# Mutating a helical minibinder against NusB

The starting design is a 73-residue minibinder that lays its second and third helices against the transcription antitermination protein NusB from a Rhodospirillaceae bacterium.

Target sequence: MADQESSSSRSAGNASRSTARLAAVQALYQHAIAGTPVERIISEGIHHSFAGALDDQELVPPDRALFARIVRGVHARRADLDGLVDGALEGSWSRDRLETLLVAILRAGCWELLDAADPPTRIVIKDYIDLTHAFFAGREPGMVNAVLDKIARRVRDDLAPAGAASTDG

Starting design: MTNKELQELKKNMDKLIERYVKNTGSPNAKYVRIFFDTFFDILEKLDEEEIEKLLDKHKDEFEYIFKRLKKAI

Structure prediction before any mutation:
């Protein structure tokens, strides 16, 4: 009983953060395609389409603080994030040629890896890969995994240093 | 694109997404529904010329996702 309640509570928190990541990627996408100022998107809160999914109980309510932090953080640090993404892309991949949604996923994932270590790196990367899988079936999820893993190895303590990852290769 | 054409596209996409969500059973599939609902709400606030420009700019991305949803059914 107690173990299940604790597990349920932790699962609800993880689901709340997953919803926030989806909402943040959506907000970044809206900004990119429609030009809506990010502070307007944040002040309007979670888009009403999420309200419908919440009413249907397909999603749990999002972690609103995380949502706002991702959107503001990506907006404030876009040039730095794009530089890290550009440096992590390999082969024929180029950020300028990626789909708008894919760029939003990479920016949000990169920012969250830089921001904090509250969720383990593996959980953060998995959520953004899951978002990518929802929309892309080709090589895109593998690329997102490789990019975010490479960035994480440079900025997160719970993974091997970037140099070690290179030599293990 | 006229508002009537947009509503018809939205209706067809809603049907496709609903079948995709039902057929896959994956929690990730509902992300597609929410994303497209939001996308159409954005388009509904634009005039016909703005809608056409936005759809043309993002057409390849939209067609890719649409093709994937159809293939998964």
């Amino acid at each position: 009983m107690a173990d299940q309640e604790s597990s349920s509570s932790r699962s609800a928190g993880n689901a709340s953060r997953s919803t926030a990541r989806l909402a943040a990627v959506q907000a970044l996408y809206q900004h990119a395609i429609a030009g809506t100022p990010v502070e307007r998107i944040i002040s309007e809160g979670i888009h009403h389409s999420f309200a419908g999914a919440l009413d249907d109980q397909e999603l749990v309510p999002p972690d609103r603080a995380l949502f706002a932090r991702i959107v503001r953080g990506v907006h404030a640090r876009r040039a730095d994030l794009d530089g890290l993404v550009d440096g992590a892309l390999e082969g024929s991949w180029s950020r300028d040629r990626l789909e708008t949604l894919l760029v939003a996923i990479l920016r949000a994932g990169c920012w969250e890896l830089l921001d904090a270590a509250d969720p383990p790196t593996r959980i953060v990367i998995k959520d953004y890969i899951d978002l990518t899988h929802a929309f892309f079936a080709g090589r895109e999820p593998g690329m997102v995994n490789a990019v975010l893993d490479k960035i994480a190895r440079r900025v997160r303590d719970d993974l091997a240093p970037a140099g070690a990852a290179s030599t293990d290769g | 694109m006229t508002n009537k054409e947009l509503q018809e596209l939205k209706k067809n996409m809603d049907k496709l997404i609903e079948r995709y969500v039902k057929n896959t059973g994956s929690p990730n599939a509902k992300y597609v529904r929410i994303f497209f609902d939001t996308f159409f709400d954005i388009l509904e606030k634009l005039d016909e010329e703005e809608i056409e420009k936005l759809l043309d700019k993002h057409k390849d991305e939209f067609e890719y996702i649409f093709k994937r949803l159809k293939k998964a059914i």

Binder helix 2 sets Tyr31, Val32 and Phe35 on a hydrophobic surface that includes NusB's Leu22, Ala134 and Phe135. Helix 3 runs from the target's Ile33 past its Glu99 and Phe136 loops. All structures and outcomes here are computed predictions, with no experimental test behind them. Each round mutates the reference, the best design so far.

## Contacts along helices 2 and 3

Round 1 makes H58N and I65L. Binder His58 rests on target Ile33 and Thr100, and binder Ile65 on target Phe135. By the model, binding is about as likely as before, so the reference stays. Asn58 keeps only the Ile33 contact and Leu65 finds no steady partner, losses that new hydrogen bonds elsewhere may offset.

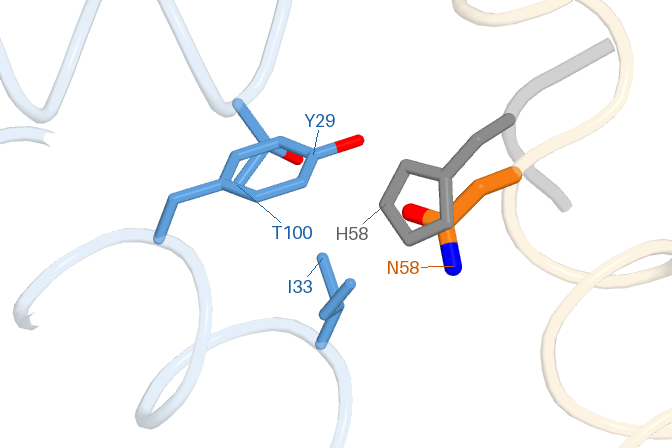
H58N, with the old side chain in gray, the new in orange, and target Tyr29, Ile33 and Thr100 in blue. The close-ups each come from a single predicted structure, whose polar contacts are dashed; the text goes by what most predictions agree on, which may be fewer bonds.

Round 2 pairs E61Y with R68A. Both original residues hydrogen-bond to NusB's backbone, Glu61 at Thr100 and Leu101, Arg68 at His133 and Ala134. The model finds this variant far less likely to bind, and it is dropped. No reliable pose emerges. Removing two anchors at once could explain that, but their effects cannot be separated.

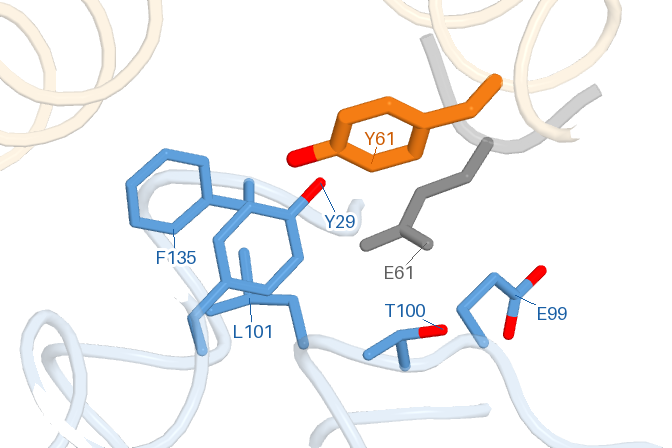
E61Y, laid onto the reference's pose, near target Tyr29, Glu99, Thr100 and Leu101.

Round 3 tries I42V alone, shortening a side chain that touches target Gln30. The modelled chance of binding is essentially unchanged, and the reference stands. Valine still reaches Gln30, so the extra methyl group seems dispensable.

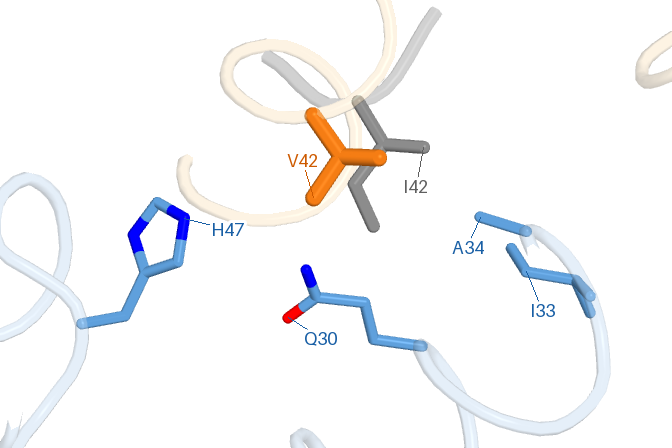
I42V beside target Gln30, Ile33, Ala34 and His47.

Round 4 combines N3D and V32A. Binder Asn3, in helix 1, has no lasting target contact, while Val32 sits against NusB's Ala134 and Phe135. Binding becomes much less likely by the model, and neither mutation is kept. The binder cannot be placed with confidence. Lost hydrophobic packing at position 32 is a plausible cause, though it is not tested alone.

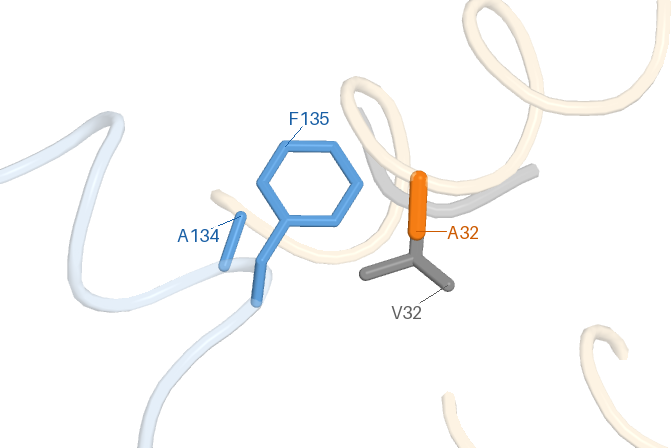
V32A facing target Ala134 and Phe135.

Round 5 makes I42V and H58Q, at binder residues touching target Gln30 and target Ile33 and Thr100, respectively. The variant is more likely to bind, by the model, and becomes the reference. Val42 and Gln58 keep the Gln30 and Ile33 contacts, and binder Phe62 now meets target Tyr29. Since I42V alone was neutral, the gain probably involves glutamine, perhaps through a shift in how helix 3 settles.

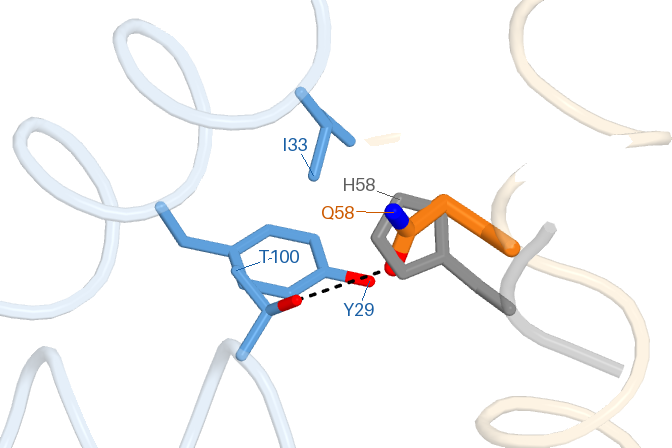
H58Q among target Tyr29, Ile33 and Thr100.

## The acidic residues and the surface around target Leu22

Round 6 introduces N28Q and Y64K. Binder Asn28 contacts target Asp130 and Ala134, while binder Tyr64 leans on target Phe136 and hydrogen-bonds to Glu140. The model rates binding more likely, and both mutations carry forward. Gln28 stays on Asp130, and Lys64 forms salt bridges with NusB's Glu99 and Glu140. A positive charge plausibly suits these two carboxylates, though Gln28 may contribute.

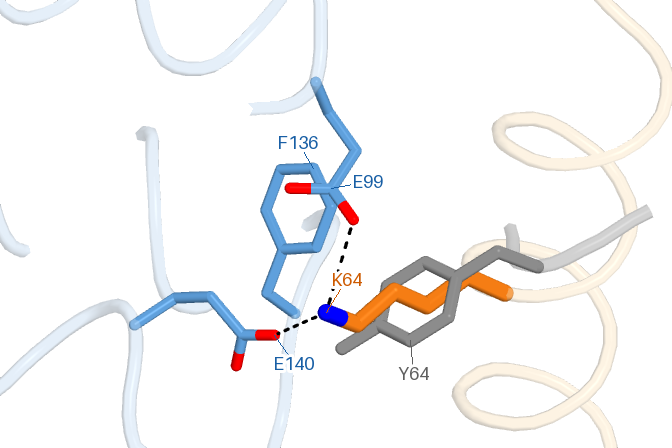
Y64K with target Glu99, Phe136 and Glu140.

Round 7 tests Y20S with R33Y. In the reference, binder Tyr20 hydrogen-bonds from helix 1 to the backbone of target Ala134, and binder Arg33 forms a salt bridge with target Asp56. The pair is far less likely to bind, by the model, and is discarded. Its pose is uncertain. Serine is probably too short for the hydrogen bond, and tyrosine lacks the charge for the bridge.

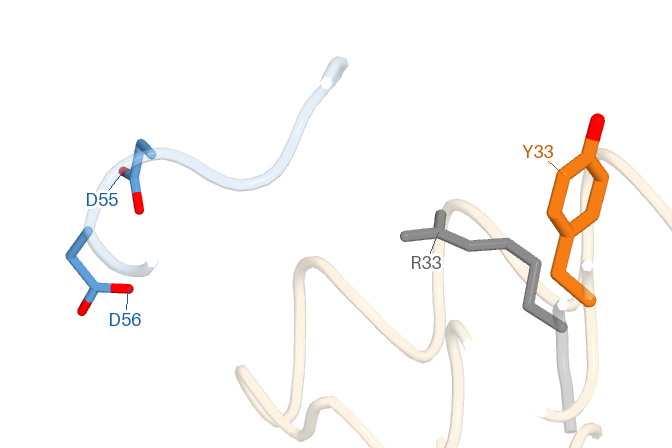
R33Y near target Asp55 and Asp56.

Round 8 makes I34A and K64Q. Binder Ile34 lies against target Leu22 and Leu59, and Lys64 bridges the two target glutamates. Modelled binding is much less likely, so the reference holds. Ala34 retains only a backbone hydrogen bond to target Gln26, while Gln64 just grazes target Glu99. The lost salt bridges, the lost packing or both may be responsible.

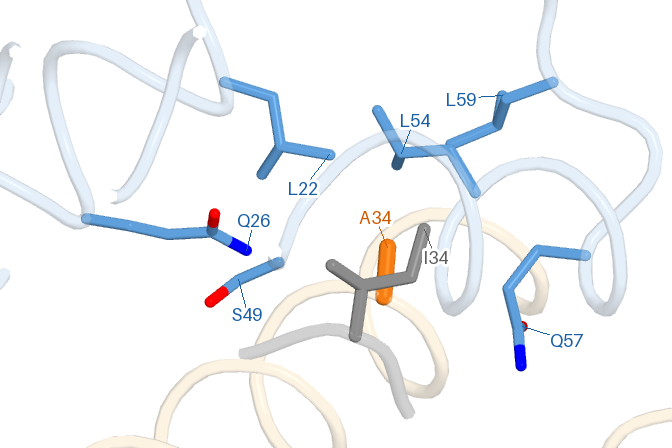
I34A with target Leu22, Gln26, Gln57 and Leu59.

Round 9 changes the same isoleucine by I34S and adds L54I, where binder Leu54 touches target Ile33. By the model, this design is more likely to bind, and it becomes the reference. Ile54 keeps its contact, while Ser34 gives up the leucine packing but adds a side-chain hydrogen bond to target Gln26. Bulk at position 34 therefore seems optional, although either mutation could supply the gain.

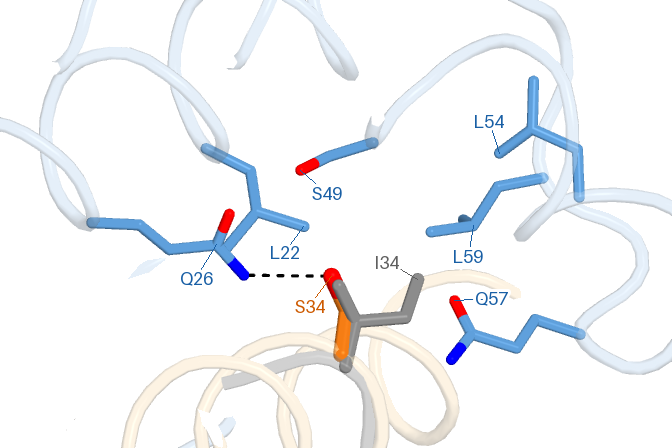
I34S with target Leu22, Gln26, Gln57 and Leu59.

Round 10 joins Y31W to the reversion I54L. Binder Tyr31 nestles among NusB's Leu22, Leu59, Leu131, Ala134 and Phe135, and binder Ile54 touches target Ile33. The model makes binding less likely, and both are set aside. Trp31 contacts target Leu22, Asp130 and Leu131, while Leu54 still meets Ile33. The larger ring may fit poorly, but the reversion could also matter.

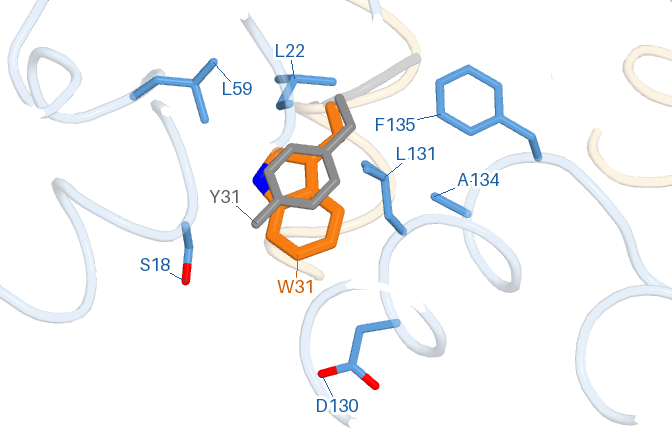
Y31W among target Leu22, Asp130, Leu131, Ala134 and Phe135.

## Around target Leu101 and Leu131

Round 11 brings F39M and E61R. Binder Phe39 covers target Tyr29 and Ile33, while binder Glu61 lies along target residues 99 to 101 and Phe136. The likelihood of binding holds level in the model, leaving the reference in place. Met39 keeps both partners. Arg61 trades the old backbone bonds for one to target Phe135 and a salt bridge with target Glu99, apparently an even exchange.

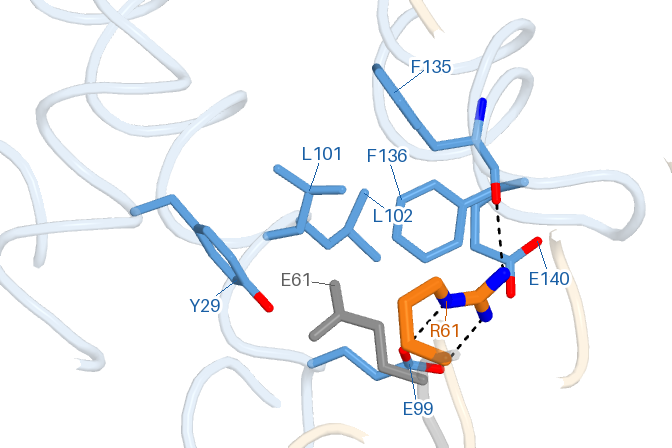
E61R beside target Glu99, Leu101, Phe135 and Phe136.

Round 12 makes Q28R and Y31D. Binder Gln28 touches target Asp130 and Ala134, next to the hydrophobic patch that binder Tyr31 fills. The variant is about equally likely to bind, by the model, and is not adopted. Asp31 keeps only target Leu22 and Leu131, but Arg28 reaches the backbone of target Ser18 and forms a salt bridge with target Asp127. Those additions may compensate for the missing ring.

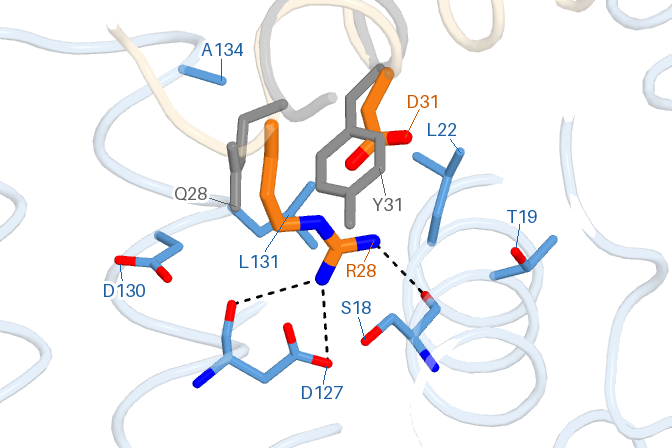
Y31D and Q28R with target Ser18, Leu22, Asp127, Asp130 and Leu131.

Round 13 tries E61L alone, replacing the glutamate that hydrogen-bonds to the backbone of target Thr100 and Leu101. The model judges binding more likely, making this the reference. Leu61 packs against NusB's Tyr29, Glu99, Leu101 and Phe136. This largely nonpolar site probably suits leucine, and removing a negative charge beside target Glu99 may also help.

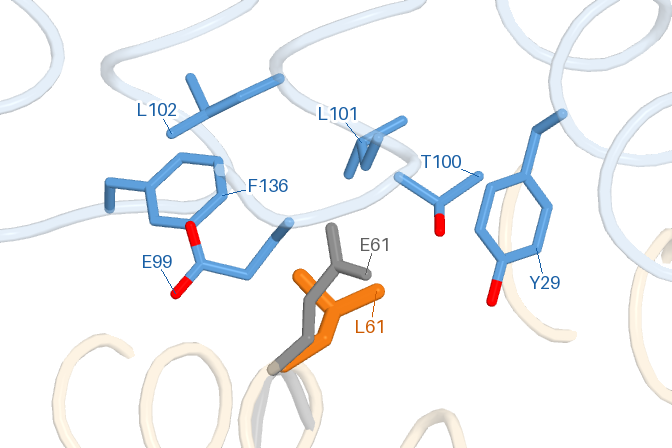
E61L among target Tyr29, Glu99, Leu101 and Phe136.

## The surfaces at target Tyr29 and Phe135

Round 14 combines N23A and T38F. Binder Asn23 has no steady target partner, and Thr38 only brushes target Gln26. By the model, binding is about as likely as for the reference, which stays. Phe38 reaches NusB's Gln26, Tyr29, Gln30 and His47. The contacts do not explain why this added packing brings no gain.

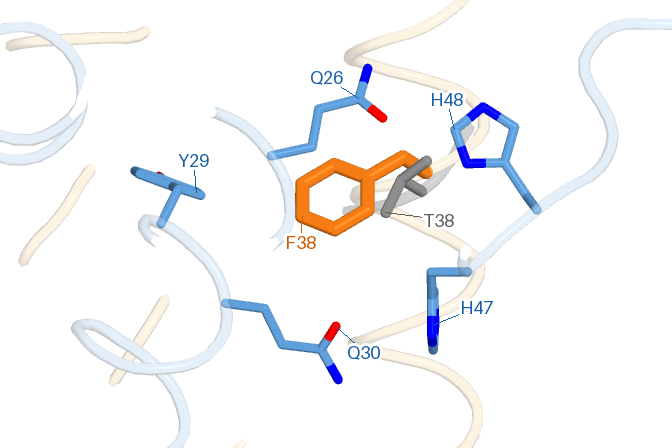
T38F near target Gln26, Tyr29, Gln30 and His47.

Round 15 applies Y31K and V32A to binder neighbors that both contact target Ala134 and Phe135. The result is less likely to bind, by the model, and is dropped. Lys31 holds only target Leu22, and Ala32 hardly reaches its former partners. Thinner cover over this hydrophobic patch is the likely cost.

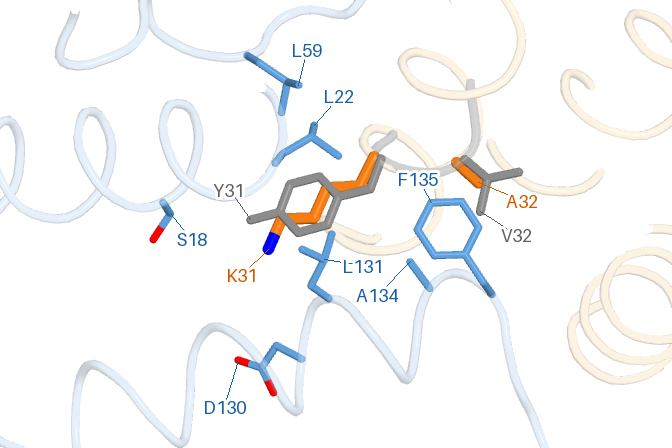
Y31K and V32A facing target Leu22, Leu131, Ala134 and Phe135.

Round 16 makes K30R and I65A. Binder Lys30 lies on target Leu59 and forms a salt bridge with target Glu58, while binder Ile65 rests on target Phe135. The model finds binding far less likely, and the reference remains. Arg30 keeps the packing without the bridge, Ala65 scarcely meets Phe135, and binder Tyr31 loses that ring too. Uncovering Phe135 may be costly, though the lost bridge could share the blame.

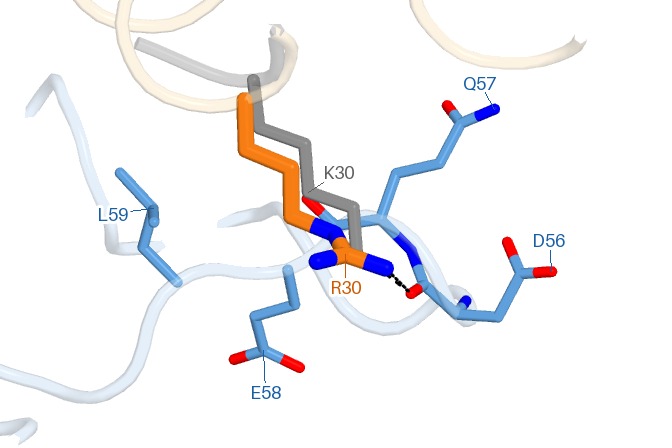
K30R along target Asp56, Gln57, Glu58 and Leu59.

Round 17 tests F39N, at the binder ring covering target Tyr29 and Ile33. Binding is less likely, by the model, so phenylalanine stays. Asn39 makes only a glancing contact with Tyr29. Since methionine kept both contacts in a neutral variant, this position appears to need hydrophobic bulk rather than aromaticity.

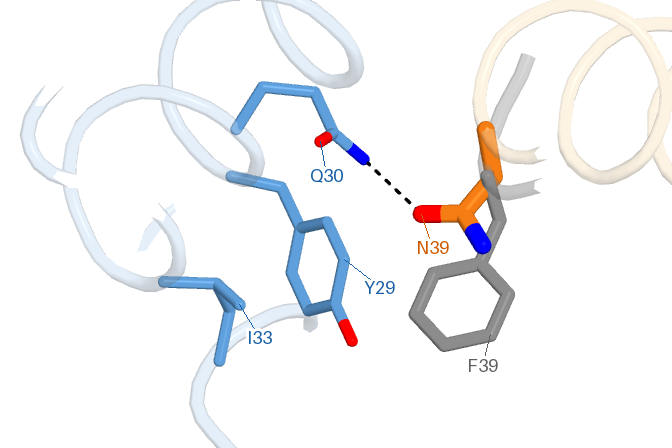
F39N beside target Tyr29, Gln30 and Ile33.

## The whole interface

The best design is the round 13 reference, carrying N28Q, I34S, I42V, L54I, H58Q, E61L and Y64K. By the model, it is far more likely to bind than the start, and its interface is confidently predicted.

Final design: MTNKELQELKKNMDKLIERYVKNTGSPQAKYVRSFFDTFFDVLEKLDEEEIEKILDKQKDLFEKIFKRLKKAI

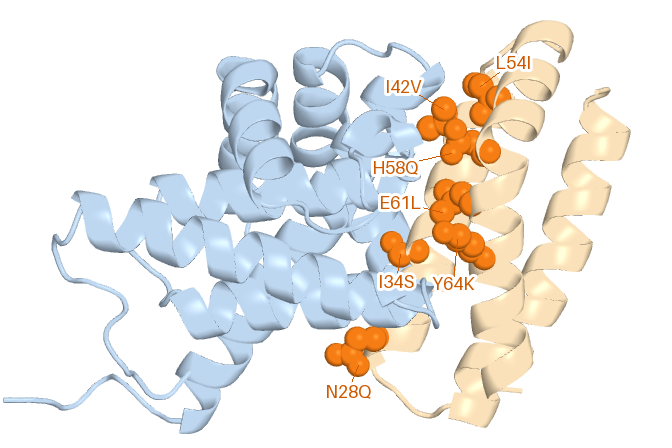
The final complex, with NusB in pale blue, the binder in pale orange and side chains that differ from the start as orange spheres.

The predictions favor a hydrophobic center: binder Tyr31, Val32, Phe35 and Ile65 around target Phe135, a sizable nonpolar residue at binder position 39 over target Tyr29 and Ile33, and leucine at 61 against target Leu101 and Phe136. Single mutations support the choices at 39 and 61, while the rest are inferred from paired mutations or contacts.

Around that center they favor matched polar groups: binder Ser34 toward target Gln26 and Gln57, binder Gln58 toward target Tyr29, binder Lys30 and Lys64 toward the target's glutamates, and binder Arg68 toward the backbone of target His133. They argue against alanine at binder position 32 or 65, a small polar residue at 39, and removing salt bridges or backbone hydrogen bonds without supplying other contacts.